# Editing a minibinder against a PepSY-like domain protein

The target is a beta-lactamase-inhibitor-like PepSY-like domain-containing protein from Lewinellaceae.

Target sequence: MKKQIALFVLSALTVTTVSAQEMLFSAKLKKEEIPAVVITAQESDYPGMEITDYEAVPLEFIGEDWIVHPNTAAFANKDYDTYLITFSGDRLKGQATYDRDGNLISARERMENVPLPHYIQRAVAQSYPGWAMAMDHELLTINRKGQKRVYYRIELDKAGKTRNVVYDGNANEVKEGKVHHLG

Starting binder: MKTVEEQVKEVAEEAGVSEDSARKIVKLIKKYYGPDSNIEPVDEEELKKLDPNYPWFKVTNKYGDVDYFYVTR

Computed backbone of the complex, before any changes:
Amino acid sequence: MKKQIALFVLSALTVTTVSAQEMLFSAKLKKEEIPAVVITAQESDYPGMEITDYEAVPLEFIGEDWIVHPNTAAFANKDYDTYLITFSGDRLKGQATYDRDGNLISARERMENVPLPHYIQRAVAQSYPGWAMAMDHELLTINRKGQKRVYYRIELDKAGKTRNVVYDGNANEVKEGKVHHLG
Amino acid sequence: MKTVEEQVKEVAEEAGVSEDSARKIVKLIKKYYGPDSNIEPVDEEELKKLDPNYPWFKVTNKYGDVDYFYVTR
Repeated sequence: MKKQIALFVLSALTVTTVSAQEMLFSAKLKKEEIPAVVITAQESDYPGMEITDYEAVPLEFIGEDWIVHPNTAAFANKDYDTYLITFSGDRLKGQATYDRDGNLISARERMENVPLPHYIQRAVAQSYPGWAMAMDHELLTINRKGQKRVYYRIELDKAGKTRNVVYDGNANEVKEGKVHHLG
Repeated sequence: MKTVEEQVKEVAEEAGVSEDSARKIVKLIKKYYGPDSNIEPVDEEELKKLDPNYPWFKVTNKYGDVDYFYVTR
């Protein structure tokens, strides 16, 4: 048997396999496992949102524009000292990260159907002549430690072909990533 | 065996983050798996068994143990 692929203790006797159904370590939590002060803070910061997920993560896994999600028992010894709460509302999906005392550490917010600032429209038109911009743009806003980053996901059409591009708040095109995790 | 710089570039490309961010991710993972560990995107067959909406990576330590993680932005 090859070395156990992060047999997340779904079974001590399983062979090493990884599948979409076999997320081998889960930092997922039930609401009862979240400190009440964090739940209260989330409800105050984002009133009226539906909470769809709770997760505990180590703080160092939360970067300025990235989150590492471990799927392995090797991180089980780490102090999972922050709480990542996923929520949704009308045209808004987001994640807020709190310490165990309910202090907001960071937030990520994805809004649909946002208008593009004119300077972004101009940059896209310059880089993609002949492509028409669709109406349905997405805005990703990341706030962490008082720093704000924004990204626009823009659908382009030309002669029946579609293409998605991403621009940051300075009108620089950035990679979307091979696995379209923004959308 | 890929160099650290090759691993950083693959993480940046797969996750859609800057090379500076990818370097921080690689450094974080190697803190736990050792400097000799290897980080690479999962292959297409592995991705089908994981959630294909996320950029997944596998990390292999010097003993051949394999673990997985994914990155969101």

All structures and binding outcomes here are computed predictions, so experiments might show something different.

## Design 1: G16E + I25V

The binder with G16E + I25V is predicted to underperform its parent, the starting binder. The binder's loop residue Gly16 grazes target Lys175, Glu176 and Gly177, whereas Glu16 finds no lasting partner. In helix 2, Val25 keeps the contacts of Ile25 with target Trp66 and Val68. Lost glycine flexibility or reduced hydrophobic bulk could be the cost. Neither edit is kept.

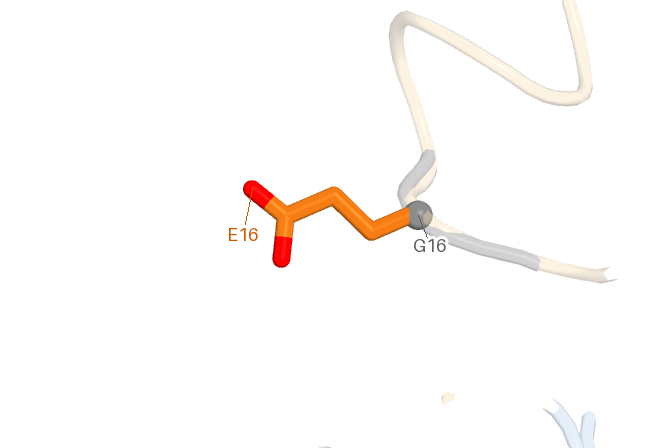
G16E, with the old binder overlaid on the new pose, the old residue gray and the new orange; target residues, blue in close-ups, are too distant to appear. Each close-up shows one of several predicted models, with close polar atoms joined by dashes; the text counts only contacts that most of the models share.

## Design 2: E14D + L50I + Y70F

Against the target, E14D + L50I + Y70F makes for a much better predicted binder. In helix 3, Ile50 reaches target Met23, where Leu50 has no stable contact. In strand 3, Phe70 gives up the tyrosine's side-chain hydrogen bond to target His69 but retains the packing and backbone pairing. In helix 1, Asp14 loses a salt bridge to target Lys178 while staying against it, backbone bonded to backbone.

Binder Tyr68 also gains contact with target Met23, and binder Ala12 with target Lys175. Added packing may outweigh the lost polar bonds, though no edit can be credited alone. This design becomes the parent.

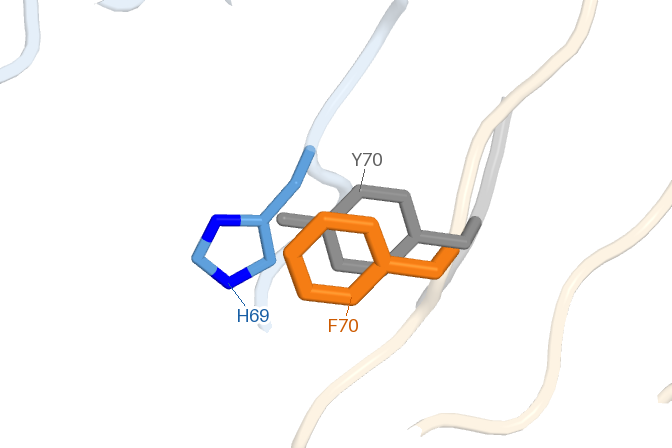
Y70F beside target His69.

## Design 3: Y32H + R73M

Y32H + R73M weakens predicted binding. In helix 2, His32 still hydrogen-bonds to target Glu60 and touches Phe61, but lacks the tyrosine's packing against Glu60 and Lys78. At the binder's end, Met73 stays on target Leu140 and Tyr151 and adds Ile142 and His181, yet cannot donate the arginine's hydrogen bond to the Lys175 backbone. The pose shifts, and the extra nonpolar contact apparently fails to cover the losses. The parent stays.

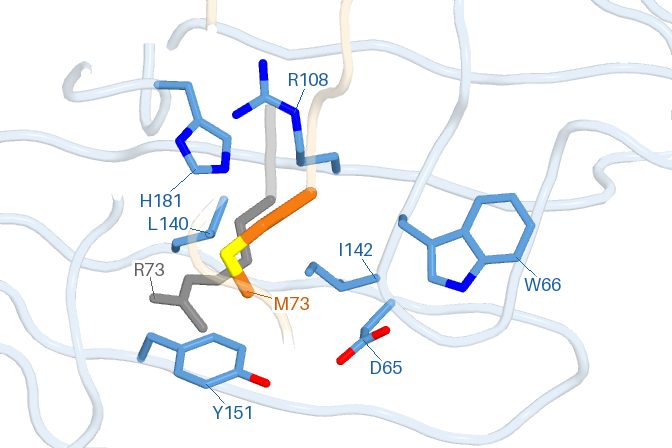
R73M among target Arg108, Leu140, Ile142, Tyr151 and His181.

## Design 4: V17A + K24R + V66F

The binder with V17A + K24R + V66F is predicted to fall far short of the parent. Lys24 in helix 2 forms a salt bridge with target Glu64, which Arg24 only brushes despite its equal charge. Loop residue Ala17 loses the valine's faint contacts with target Asp65, Trp66 and Lys175. Phe66 in strand 3 finds target Phe8, but binder Ala12 and Ile50 let go of target Lys175 and Met23. These scattered losses may add up, and the edits are dropped.

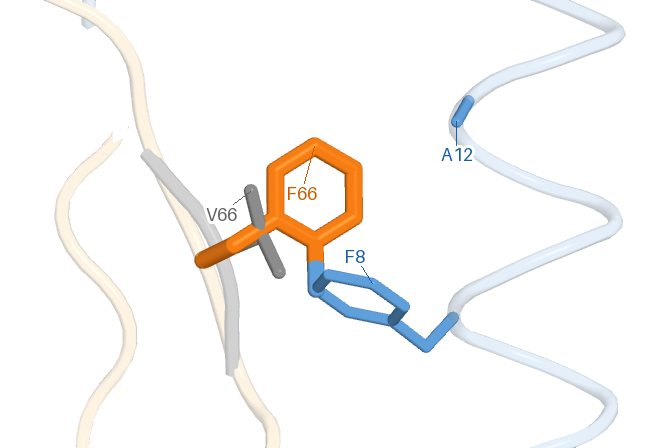
V66F near target Phe8 and Ala12, with the old binder overlaid on the new pose.

## Design 5: K31R + E46M + D65E

Against the target, K31R + E46M + D65E makes for a worse binder in the model. Arg31 in helix 2 preserves the salt bridge to target Glu60 and adds contact with Met1. Met46 in helix 3 and Glu65 in strand 3 replace residues without lasting contacts and merely skim target Ala20 and Leu13. Binder Ala12 and Ile50 again lose their packing, which may matter more than these additions. The parent is retained.

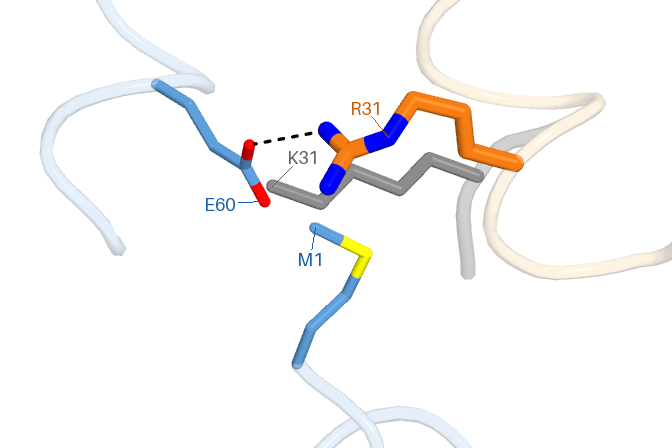
K31R with target Met1 and Glu60.

## Design 6: L28I + P55M

L28I + P55M weakens computed binding. In helix 2, Ile28 meets the same target residues as leucine: Glu60, Phe61 and Trp66. The binder's loop residue Pro55 rests on target Val179, but Met55 holds no contact. The pose moves, and binder Ser21 and Lys24 trade their polar bonds to target Asp65 and Glu64 for contacts with Trp66. Proline's rigidity may help position the loop, though that edit is not isolated. Both edits are discarded.

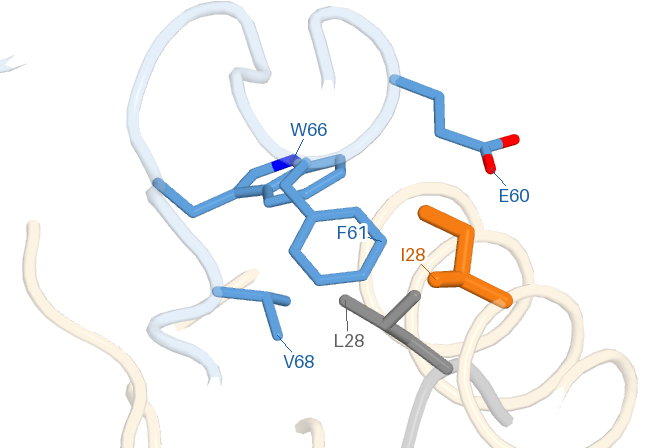
L28I beside target Glu60, Phe61, Trp66 and Val68.

## Design 7: K49F + D67K

The binder with K49F + D67K is expected to underperform the parent. Position 49 in helix 3 has no stable target contact with either side chain. In strand 3, Asp67 lightly touches target Asn71 and Ala74, and the oppositely charged Lys67 loses even that. Such small contact changes do not explain the result. The parent stands.

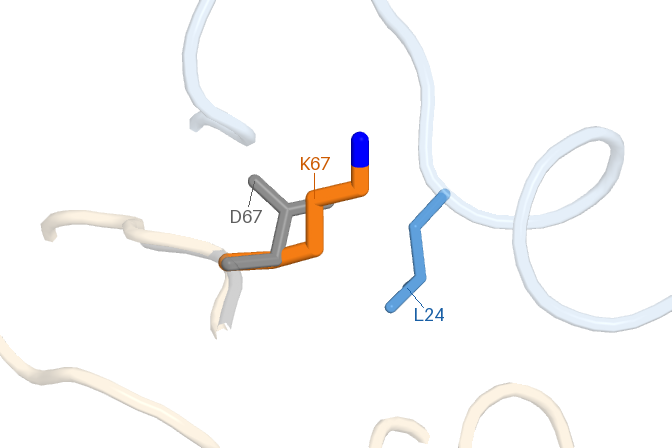
D67K near target Leu24, with the old binder superimposed on the new pose.

## Design 8: N53F + V66M + F70L

Against the target, N53F + V66M + F70L makes for a far worse predicted binder. The binder's loop residue Asn53 only grazes target Val179 and His181, while Phe53 lodges among Arg110, Leu140, Tyr151, Arg153 and Val179 and forms new backbone bonds. In strand 3, Met66 stays out of contact, and Leu70 keeps its backbone bond to target His69 but loses the ring's packing.

In the shifted pose, binder Asp14 loses its backbone bond to target Lys178, and binder Lys24 its salt bridge to target Glu64. The new patch seems to come at the expense of established contacts. Nothing is carried forward.

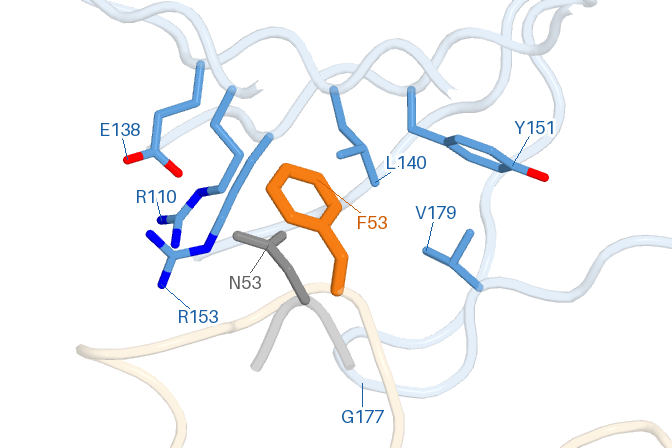
N53F among target Arg110, Leu140, Tyr151, Arg153 and Val179, with the old binder overlaid on the new pose.

## Design 9: Y33V + Y68V + R73I

Y33V + Y68V + R73I greatly weakens modelled binding. Position 33 in helix 2 makes only glancing contact before and after. Val68 in strand 3 remains paired with target Asn71 and now lies against it, but no longer reaches Met23. Binder Ile73 touches target Ile142 and Lys178, abandoning the arginine's hydrogen bonds to Arg108 and Lys175 and its seat on Leu140 and Tyr151. The pose changes and binder Asp14 leaves target Lys178. Losing the terminal anchor plausibly contributes, and the parent stays.

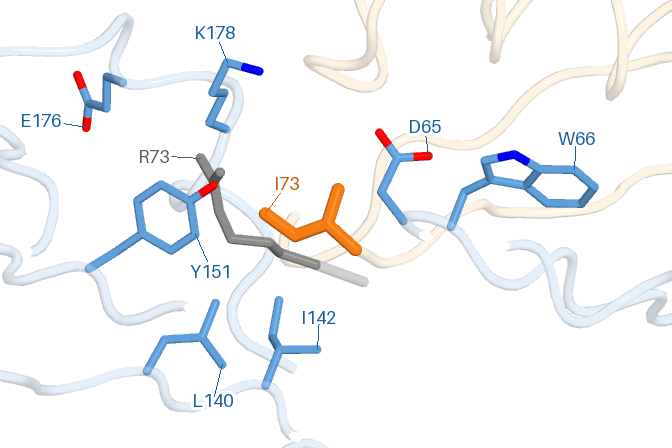
R73I with target Leu140, Ile142, Tyr151 and Lys178.

## Design 10: T60I + V71A

The binder with T60I + V71A is predicted to outbind the parent. Position 60 in strand 2 has no lasting target contact either way. In strand 3, Val71 skims target Trp66, Ile67 and Val68, and Ala71 only Ile67 and Val68.

The larger changes lie elsewhere. Binder Glu13 gains a salt bridge to target Lys175, and binder Ser21 and Lys24 settle against target Trp66. Packing with target Met23 disappears, as does the hydrogen bond from binder Thr72 to target His69. The smaller alanine may let helix 2 sit closer, or isoleucine may stabilize the binder's sheet. This design becomes the parent.

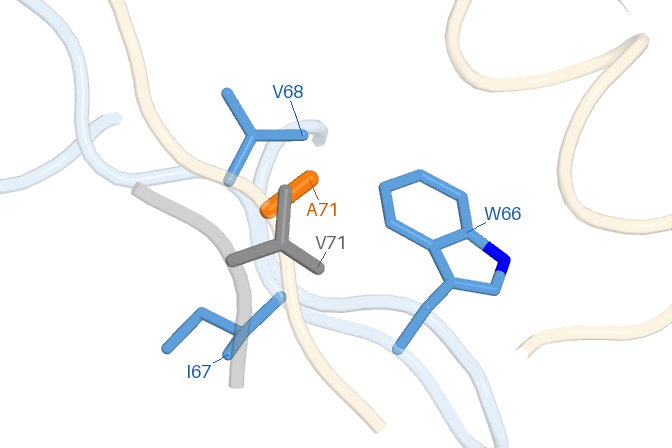
V71A beside target Trp66, Ile67 and Val68.

## Design 11: L28I + Y33R + I50L

Against the target, L28I + Y33R + I50L makes for an essentially unchanged binder in the predictions. Binder Ile28 holds target Glu60 and Phe61 but loses Trp66. Binder Arg33 exchanges the tyrosine's contact with target Ala74 for a hydrogen bond to target Thr72, and the restored Leu50 meets target Leu24. The pose shifts, with gains and losses that appear to balance. The parent is kept.

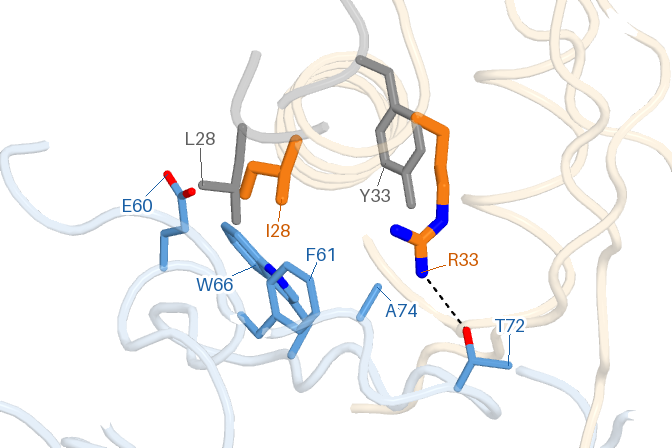
L28I and Y33R with target Glu60, Phe61, Trp66, Thr72 and Ala74.

## Design 12: F70K + T72I + R73K

F70K + T72I + R73K sharply weakens predicted binding. Binder Lys70 and Lys73 keep the partners of the residues they replace. Ile72 in strand 3 still pairs with target Ile67 but, lacking a hydroxyl, only leans on Arg108 where threonine hydrogen-bonds to it, and loses Gly183. Binder Ser21 and Lys24 also leave target Trp66. The contacts only partly explain so large a drop; a flexible, charged lysine may substitute poorly for a ring against target His69. The edits are dropped.

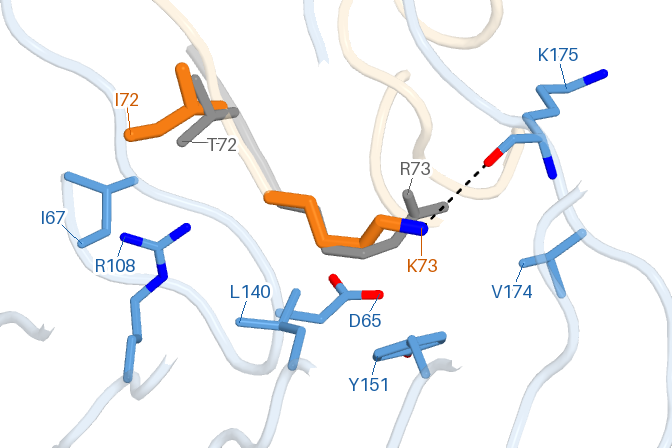
R73K and T72I with target Ile67, Arg108, Leu140, Tyr151 and Lys175.

## Design 13: K27N + Y33R

The binder with K27N + Y33R roughly matches the parent in computed binding. Position 27 in helix 2 has no stable target partner as lysine or asparagine. Binder Arg33 loses the tyrosine's contact with target Ala74 and gains nothing, which suggests that this contact contributes little. The parent remains.

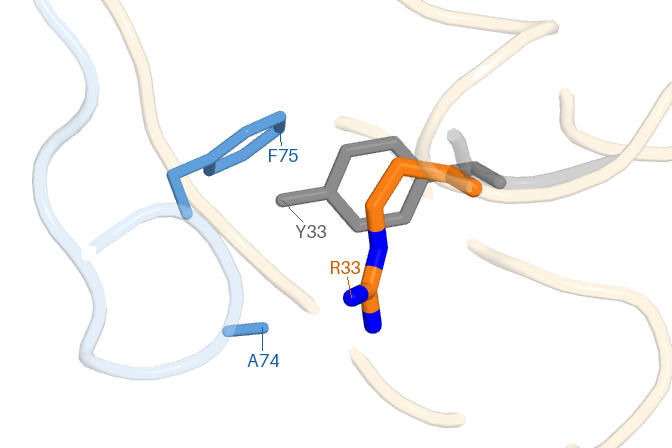
Y33R near target Ala74 and Phe75.

## Design 14: Y32L + F69V + T72S

Against the target, Y32L + F69V + T72S makes for a much worse modelled binder. Binder Leu32 still lies against target Glu60, Phe61 and Phe75 but cannot hydrogen-bond to Glu60. Val69 in strand 3 engages target Val68, His69 and Pro70 more fully than Phe69 does. Binder Ser72 hydrogen-bonds to target His69 in place of Arg108.

As the pose moves, helix 1 loses its contacts with target Lys175 and the backbone bond to Lys178 passes from binder Asp14 to Ala15. The lost hydrogen bonds may help set the binder's orientation. No edit is kept.

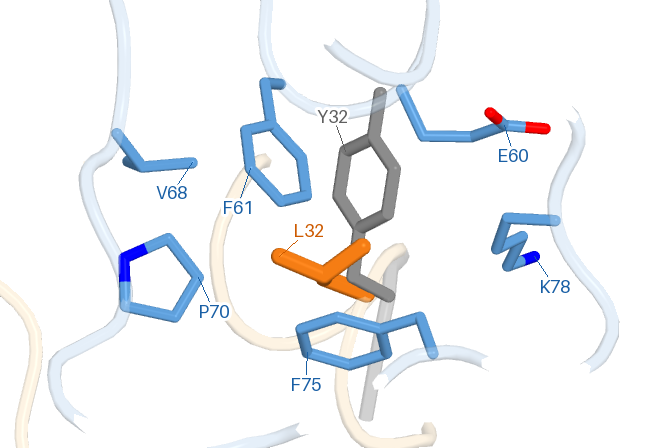
Y32L near target Glu60, Phe61 and Phe75, with the old binder overlaid on the new pose.

## Design 15: K27N + L28I

K27N + L28I has little effect on predicted binding. Binder Asn27 stays out of contact, and Ile28 covers target Glu60, Phe61 and Trp66 as leucine does. Either isomer seems to suit this largely aromatic patch, pointing to P55M as the likelier cause of the decline in design 6. The parent stays.

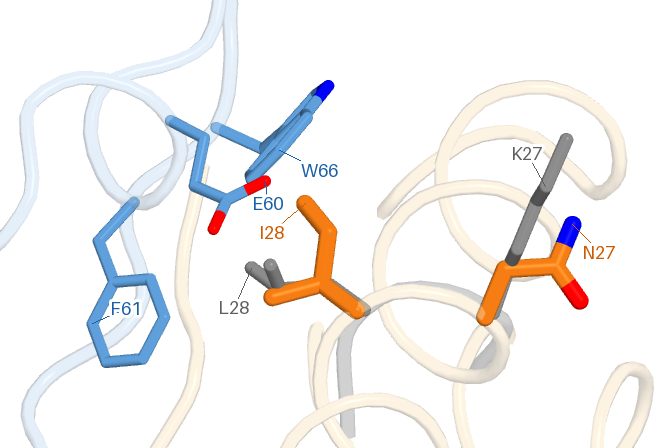
L28I and K27N with target Glu60, Phe61 and Trp66.

## Design 16: I25L + Y33L + D65E

The binder with I25L + Y33L + D65E is predicted to trail the parent by a wide margin. Binder Leu25 keeps target Trp66 but loses Val68. Binder Leu33 still touches target Ala74, and binder Glu65 has no lasting partner. In the shifted pose, binder Ser21 and Lys24 leave target Trp66, and binder Ala12 leaves target Lys175. Altered branching at position 25 may unseat helix 2, although D65E also appears in the unfavorable design 5. The edits are discarded.

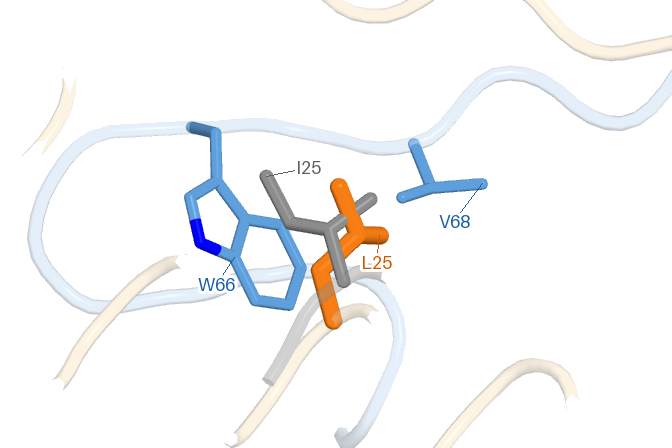
I25L beside target Trp66 and Val68.

## The best design

Design 10 is the best overall. It carries E14D + L50I + T60I + Y70F + V71A and is predicted to bind far better than the starting binder, with a confidently modelled interface.

Final sequence: MKTVEEQVKEVAEDAGVSEDSARKIVKLIKKYYGPDSNIEPVDEEELKKIDPNYPWFKVINKYGDVDYFFATR

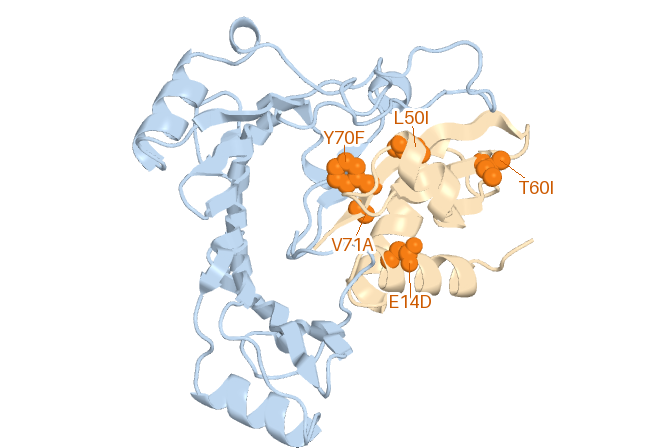
The final complex, with the target pale blue, the binder pale orange and side chains that differ from the start as orange spheres.

## What this target wants from a binder

The predictions favor a strand 3 that pairs its backbone with target Ile67 and His69. Along it they prefer phenylalanine at 70, possibly a small residue at 71, and threonine at 72 to hydrogen-bond with target Arg108. Binder Arg73 then lies across target Leu140 and Tyr151 and bonds to the Lys175 backbone.

On helix 2, they favor isoleucine at 25 against target Trp66 and Val68, leucine or isoleucine at 28, and Lys31 and Tyr32 as polar partners for target Glu60. Position 27 tolerates asparagine, and 33 arginine. Near the target's C-terminus, they favor binder Ala12 and acidic Glu13 at target Lys175, binder Asp14 at target Lys178, and binder Pro55 on target Val179.

Because every design combines edits, these preferences are inferences. The predictions generally disfavor replacing Tyr32 or Arg73, removing the ring at 70, reshaping positions 25 or 72, and adding hydrophobic contacts that pull the binder away from its existing hydrogen bonds.